Changing a nanobody against a Pseudomonas pyridoxamine 5'-phosphate oxidase family protein

The starting design is a nanobody (VHH) with this sequence: EVQLVESGGGLVQAGGSLRLFCAASGFTLKDSVVAWLRQAPGKRREWVALITPEDKTNYADSVKDRFTISRDNAKNTVSLQMNSLKPEDTAIYFCARLTSSMTLLWGQGTQVTVSS

Its target is a pyridoxamine 5'-phosphate oxidase family protein from Pseudomonas, or possibly one domain of it: MIEITADMEVIIKQAILSSVVTFNENGTPNVSLKASLTVVSGGLYFIDIASPQTILNLRLNPAVEINVIDITQRRGYRFKGRALILLSNEDEFLVIANWVRAANGPEHPVHHVIKIEATSITPLLSPARVYGQSSSKSK

Modelled complex:
């Protein structure tokens, strides 16, 4: 099981937005921006408010990539893995939605809760920081 | 055995105060999202308040500014201070922990009755 580190949690908070990439049925990419990416008990989640294409895509192909970037530090993380659309009952939805609102601010009603089962996590570093060729090699 | 146990419920007159406690055994609450929910007779269960591991809090509009949720990691408890109680606050109050599988682990509930 890939561990979500404290630095990853910090970057997720500082990035404010994450890019969620899914596959359309015809194989082309779809990108949705989410403000609700968060970590709970070592698990990675986001709340989908109004992204019907993302949800349709994930039901057909759960493969997902999520990028978070702290623009100030010019670094971030790429999370690759599989998305699980949770079958949450009404009480679970209420708690999860209001937890996301506590962490990220007020939002409209929750439509879906998505868990990300990461299979690969790699740092994202600006290539312009090639300060003596120490840019991370890809994994 | 993992469980949550609520206490502190009872009968109180309108305008009064109660403090509810949620004690965890078999696991620690310090890294958990913990919520209070309540259910009045004949009504759907509703969310009341929650606290995150970072001590961020959120409250239902109906209890905002009257109820305060807090966590005591040394005692492994979460509490709900309920002030200015109204008859419509009468309900069974449940403590719940959001698990890593995004389901709820529930306590058994404690009755709060507010008489007019």
């Amino acid at each position: 099981m890939i561990e979500i580190t404290a630095d990853m949690e910090v970057i997720i908070k500082q990035a404010i937005l994450s890019s969620v990439v899914t596959f359309n049925e015809n194989g082309t990419p779809n990108v949705s921006l989410k403000a609700s990416l968060t970590v709970v008990s070592g698990g990675l989640y986001f709340i989908d408010i109004a992204s019907p294409q993302t949800i349709l895509n994930l039901r057909l192909n759960p493969a997902v990539e999520i990028n978070v970037i702290d623009i100030t530090q010019r670094r971030g993380y790429r999370f690759k893995g599989r998305a699980l659309i949770l079958l949450s009952n009404e009480d679970e939805f209420l708690v999860i939605a209001n937890w996301v609102r506590a962490a990220n601010g007020p939002e409209h009603p929750v439509h879906h809760v998505i868990k990300i089962e990461a299979t690969s996590i790699t740092p994202l570093l600006s290539p312009a920081r090639v300060y003596g060729q120490s840019s991370s090699k890809s994994k | 055995e993992v469980q949550l146990v609520e206490s502190g419920g009872g009968l109180v007159q309108a305008g009064g105060s109660l403090r509810l406690f949620c004690a965890a055994s078999g696991f620690t609450l310090k890294d958990s999202v913990v919520a209070w929910l309540r259910q009045a007779p004949g009504k759907r269960r509703e969310w009341v308040a929650l606290i995150t591991p970072e001590d961020k809090t959120n409250y239902a509009d109906s209890v905002k500014d009257r109820f305060t949720i807090s966590r005591d990691n040394a005692k492994n408890t979460v509490s709900l201070q309920m002030n200015s109680l109204k008859p419509e606050d009468t309900a069974i109050y449940f403590c719940a922990r959001l698990t890593s599988s995004m389901t709820l682990l529930w306590g058994q509930g404690t009755q709060v009755t507010v008489s007019s």

All structures and binding effects here are computed, not measured, and may be mistaken. Numbering runs sequentially along each chain, without an antibody scheme, and residues belong to the binder unless marked as the target's.

The nanobody sits along the target helix that runs through D91 and A102. V33, A35, L50, L98 and L104 cover target V95, I96 and W99, while framework R44 and R45 form salt bridges with target E90 and D91. In CDR2, N58 hydrogen-bonds to the backbone of target N98, and in CDR3, M102 reaches target V40 and Y45. Each round alters the best design so far, called the template, and is compared with it.

1. What do L50K and T57V do in CDR2? Result: Predicted affinity falls sharply, and the template stays. L50 lies against target N98 and W99, whereas T57 only grazes target A102. The variant cannot be placed reliably. A charge in place of leucine beside the tryptophan ring is a plausible cause.

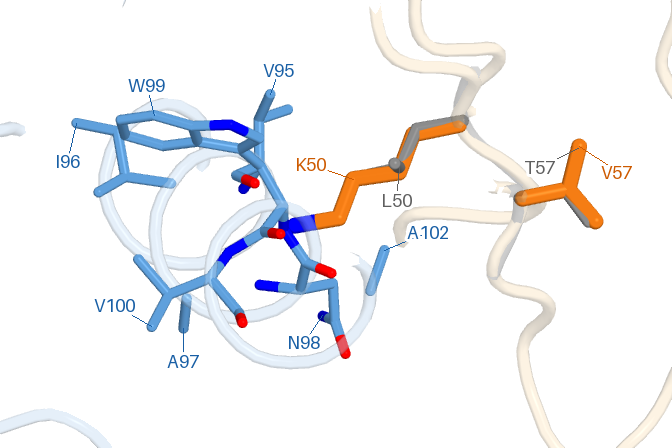
L50K and T57V overlaid on the template's pose near target N98, W99 and A102, with old side chains gray, new ones orange and target residues blue. Only one of the repeated predictions is pictured each time, with dashes for its possible hydrogen bonds; a bond that most other predictions lack is treated as absent in the text.

2. How does the design respond to D31E in CDR1 and R97N in CDR3? Result: The modelled interface improves greatly, and both changes enter the template. Neither position holds a steady contact before or after, so direct contacts do not explain the gain. Elsewhere, the V33 backbone bonds to target S41, T52 meets target W99 and L98 meets target V40, while the R44 salt bridge is among the contacts lost.

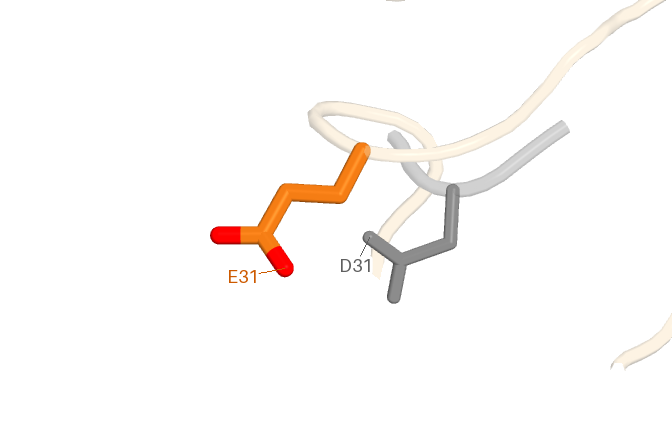
D31E, with no target residue near enough to draw.

3. What follows from L50F and M102Q? Result: The pair underperforms badly in silico and is dropped. In the template, L50 touches target N98 and W99, and M102 nestles among target residues including L44, Y45 and I116. No dependable pose emerges. The ring may crowd the helix, or glutamine may be too polar for methionine's site.

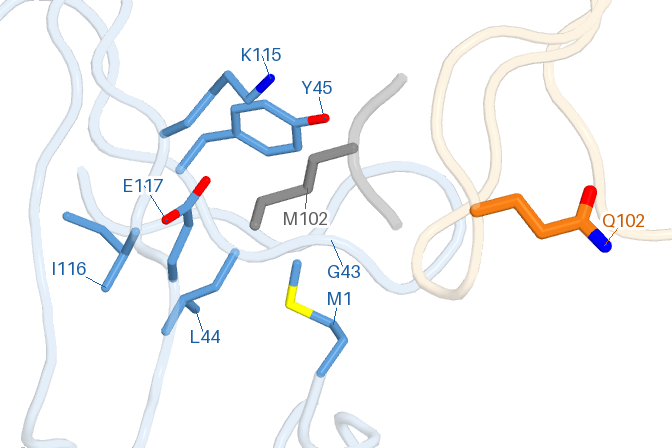
M102Q overlaid on the template's pose among target L44, Y45, K115 and I116.

4. What if T52K in CDR2 accompanies L98T in CDR3? Result: Predicted affinity decreases steeply, leaving the template unchanged. T52 rests on target W99, and L98 on target V40, S41 and I96. With no trustworthy pose for the variant, one can only infer that added charge or reduced hydrophobic cover suits this largely nonpolar surface poorly.

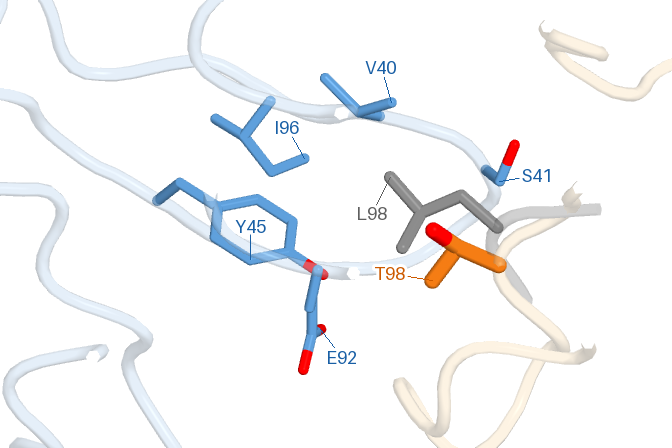
L98T beside target V40, S41 and I96.

5. How do E31N and L98P fare? Result: Predicted affinity rises, and this becomes the template. N31 brushes target S41. Proline, lacking a backbone NH, keeps contact with target V40 and S41, loses the hydrogen bond to the latter and trades target I96 for V95. The T99 and S101 backbones now bond to target K115. Proline may favor this loop shape, though its effect is not isolated.

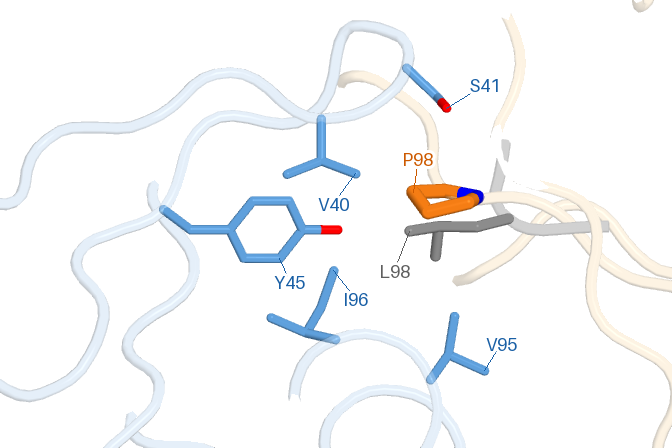
L98P beside target V40, S41, V95 and I96.

6. What comes of P98V and S101T, both in CDR3? Result: The modelled interface deteriorates, so neither is kept. V98 recovers leucine's contact with target I96 and its backbone bond to target S41. However, T99 and T101 no longer bond to target K115, which suggests that the template's loop arrangement is worth more than the recovered contacts.

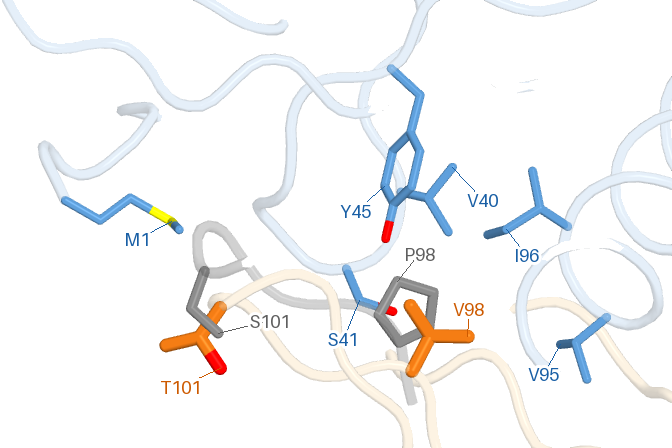
P98V and S101T with target M1, V40, S41 and I96.

7. What is the effect of V33A in CDR1 with L104F in CDR3? Result: The combination is predicted to be very damaging and is discarded. V33 spans target V40 and W99, while L104 lies along target D91 and E92. The variant's placement is uncertain. Alanine may leave a gap, and phenylalanine may fit poorly against the helix.

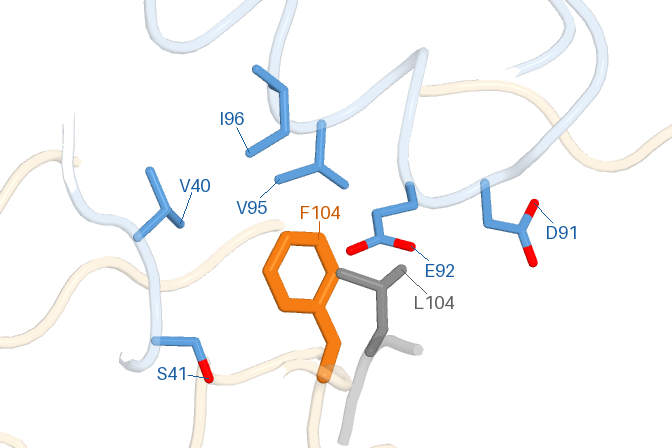
L104F near target D91, E92 and V95.

8. Where do V33R and P98M lead? Result: Predicted affinity falls far below that of the template, which stands. Both original residues contact target V40 and S41, and the variant yields no reliable pose. Two long side chains, one of them charged, may be too much for this compact site.

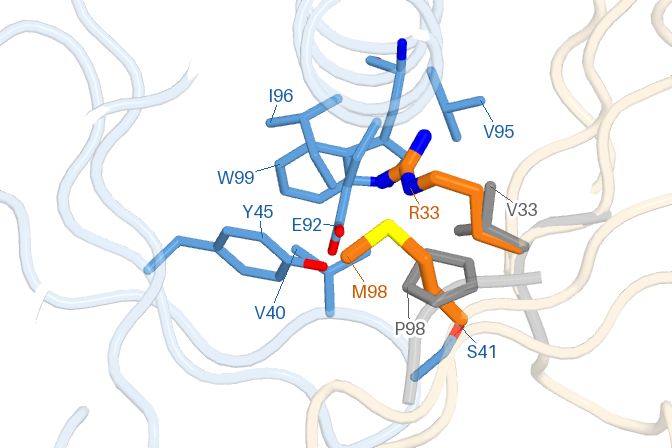
V33R and P98M overlaid on the template's pose by target V40, S41 and W99.

9. What happens with N58L and L104P? Result: The variant underperforms heavily in silico and is set aside. N58 hydrogen-bonds to both the backbone and the side chain of target N98, which a leucine side chain cannot do. Proline could also bend CDR3 away from target D91 and E92. No convincing pose is available to check either idea.

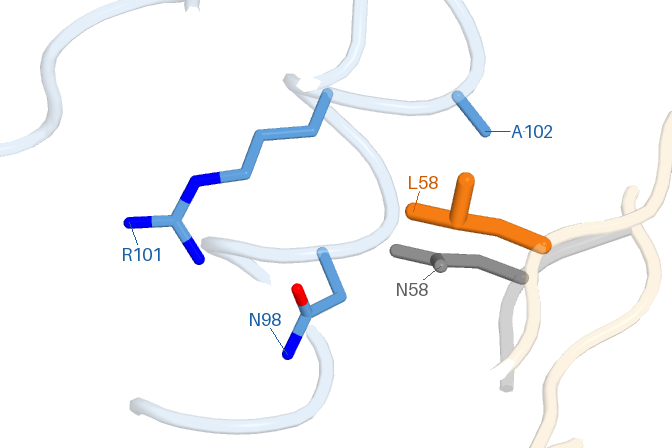
N58L near target N98, R101 and A102.

10. How does CDR3 take P98L and T99M? Result: The modelled interface deteriorates markedly, and the template holds. L98 again touches target I96, but M99 merely skims target S41, losing threonine's backbone bonds to target G43 and K115. M102 also leaves target L84 and E117, so the loop appears to have shifted on the target's strands.

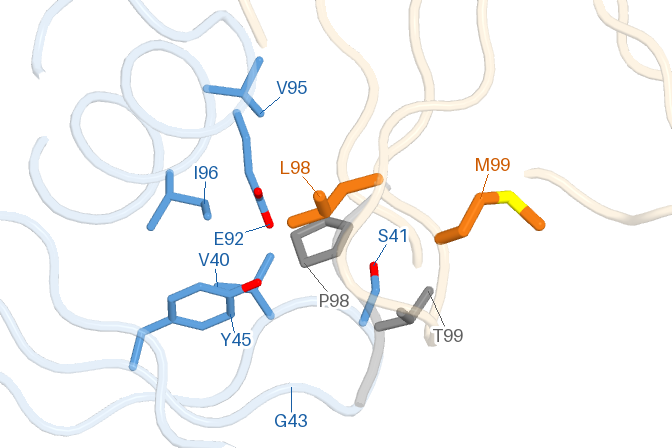
P98L and T99M with target V40, S41, G43 and I96.

11. What about P98S together with M102A? Result: Predicted affinity decreases greatly, and both are rejected. Serine replaces proline's packing with hydrogen bonds to target S41 and the backbone of target V40. Alanine hardly reaches target L84 and E117, where methionine rests. The new bonds apparently cannot repay the lost packing.

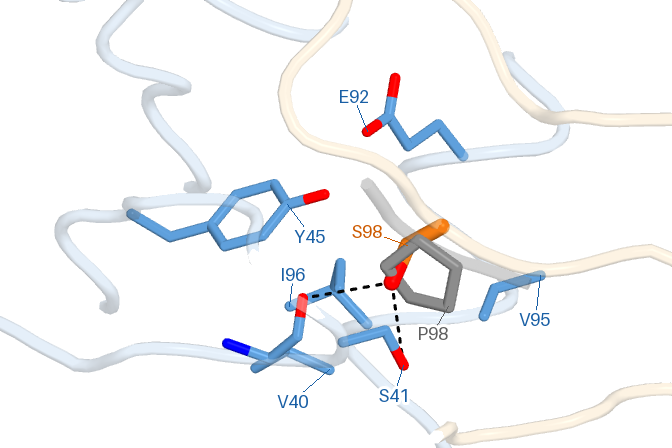
P98S beside target V40, S41 and V95.

12. How do T52S and P98T compare with the template? Result: They underperform in silico and are not carried forward. T98 hydrogen-bonds to target V40 and S41 and leans on target Y45. S52, a methyl group short of threonine, keeps only a faint touch on target W99. That loss, or the loss of proline's rigidity, may be responsible.

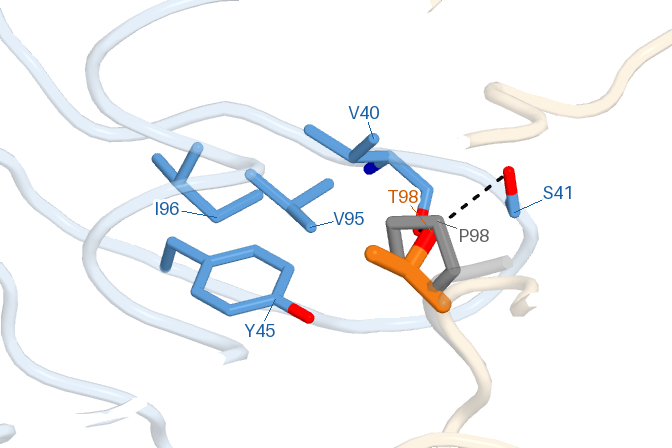
P98T beside target V40, S41 and Y45.

13. What do P98Y and S100K bring? Result: They are predicted to be severely damaging, so the template remains. P98 fits against target V40, S41 and V95, and S100 hydrogen-bonds to the backbone of target I2. The variant finds no credible pose, perhaps because the larger side chains keep the loop from lying close.

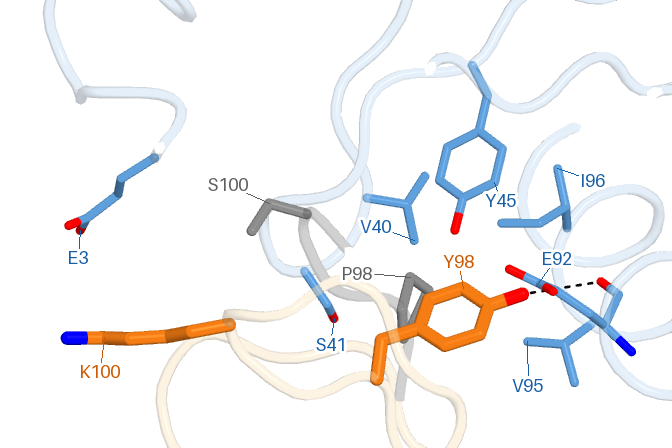
P98Y and S100K with target E3, V40, S41 and V95.

14. What happens when T57F joins P98A? Result: Predicted affinity falls a long way, and neither change stays. T57 has only a glancing contact with target A102, so the contacts say little about it. Alanine would give up some of proline's packing and constraint, but the variant's pose is too uncertain to confirm this.

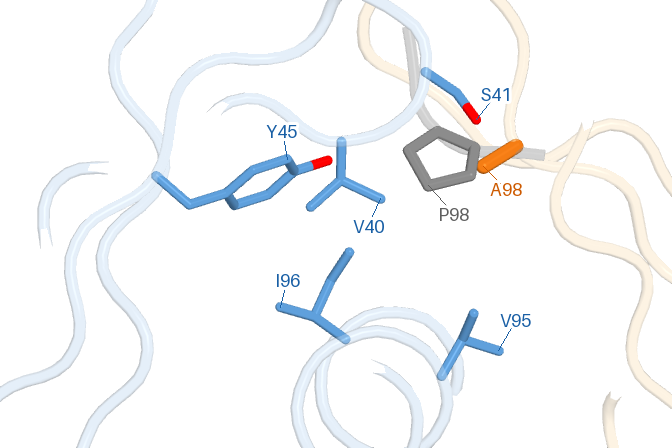
P98A beside target V40, S41 and V95.

15. How does N58F behave alongside L104P? Result: This pair underperforms by a wide margin in silico and is left behind. As in round 9, no reliable pose appears. Phenylalanine cannot reproduce the amide's bonds to target N98, although the proline shared by both rounds could itself account for both outcomes.

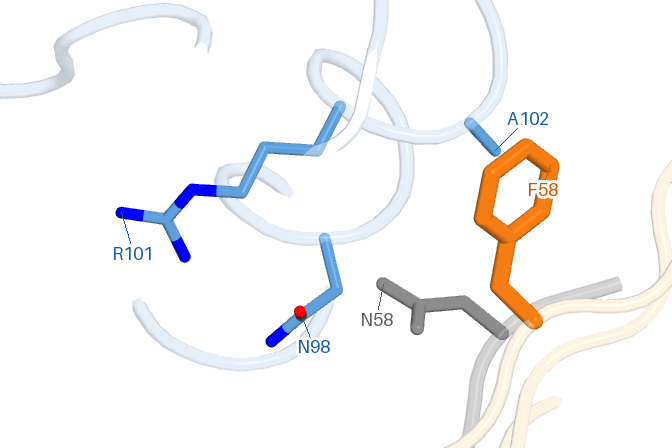
N58F near target N98, R101 and A102.

16. What follows from V34I in CDR1 and N97R in CDR3? Result: Predicted affinity increases, and both join the template. Position 34 has no steady contact either way. Unlike N97, the restored arginine lies against target S41 and hydrogen-bonds to its backbone. M102 adds packing on target R82 and A83 and a backbone bond to target E117, while P98 leaves target V95. Given round 2, arginine's value may depend on the surrounding loop.

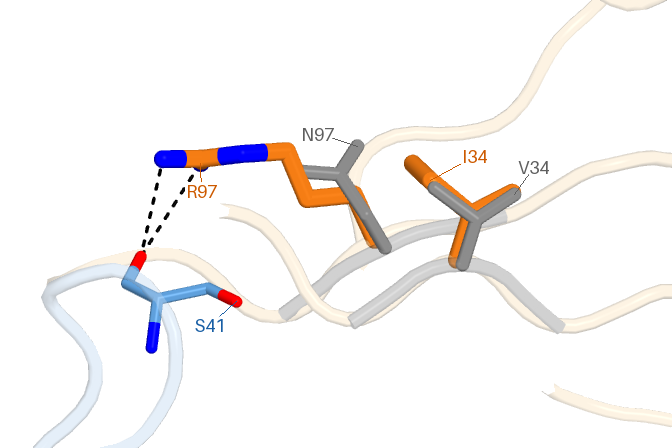
V34I and N97R with target S41.

17. What do T52D and N58F do to CDR2? Result: The modelled interface deteriorates sharply, and the template is retained. D52 scarcely meets target W99, and F58 keeps target A102 but loses the hydrogen bonds to target N98. K56 also leaves target A102. A charge beside the tryptophan and the missing amide may both loosen this loop's hold.

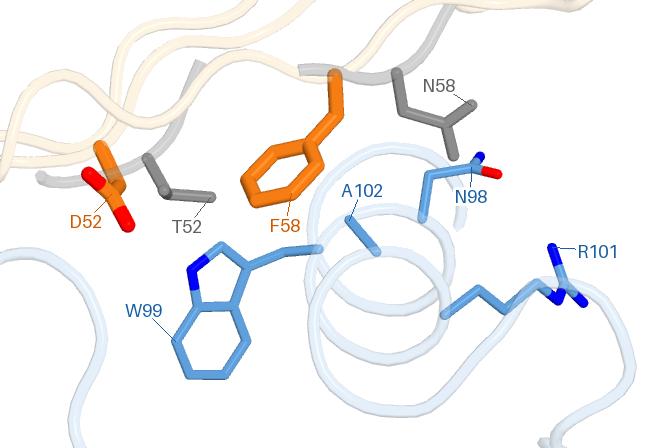
T52D and N58F near target N98, W99 and A102.

18. How do N31I and L104N turn out? Result: Predicted affinity decreases substantially, and neither is adopted. Position 31 only brushes target S41 in either form. N104 keeps target E92 but loses target D91, and K56 and M102 each give up some packing. Leucine's nonpolar bulk may cover the start of the helix better than an amide does.

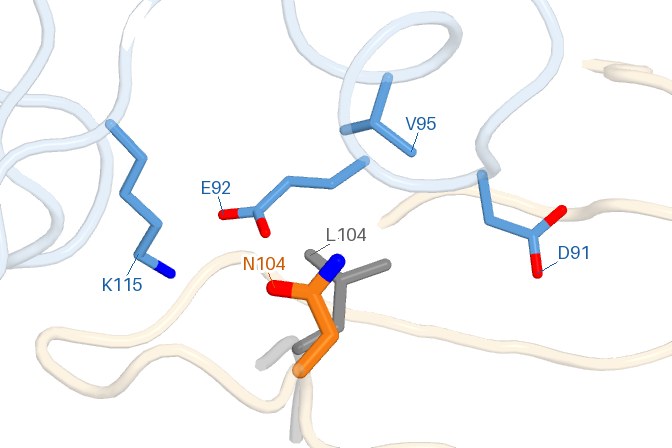
L104N near target D91, E92 and V95.

The best design comes from round 16 and far outperforms the start in silico. Its sequence is: EVQLVESGGGLVQAGGSLRLFCAASGFTLKNSVIAWLRQAPGKRREWVALITPEDKTNYADSVKDRFTISRDNAKNTVSLQMNSLKPEDTAIYFCARPTSSMTLLWGQGTQVTVSS

Its net changes are D31N, V34I and L98P, with position 97 back at arginine.

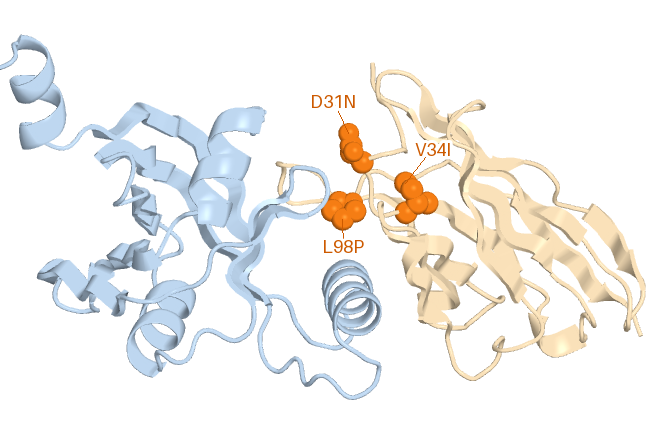
The whole final complex, with the target pale blue, the binder pale orange and side chains that differ from the start as orange spheres.

What does this target want from a binder? Every round pairs two changes, so preferences at single positions are inferences. Along the helix, the predictions favor modest, uncharged side chains around target W99, supplied by V33, L50 and T52, and a hydrogen-bonding amide at N58 facing target N98. L104 covers target D91 and E92, with R45 providing a salt bridge to target D91.

In CDR3, they favor R97 and a rigid P98 at target S41, backbone bonds from T99 and S101 to target K115, a small S100 bonding to target I2, and a long, nonpolar M102 across target L84 and E117. They disfavor variants that put charge beside target W99, remove the amide at 58, shorten M102 or make it polar, or replace P98 or L104.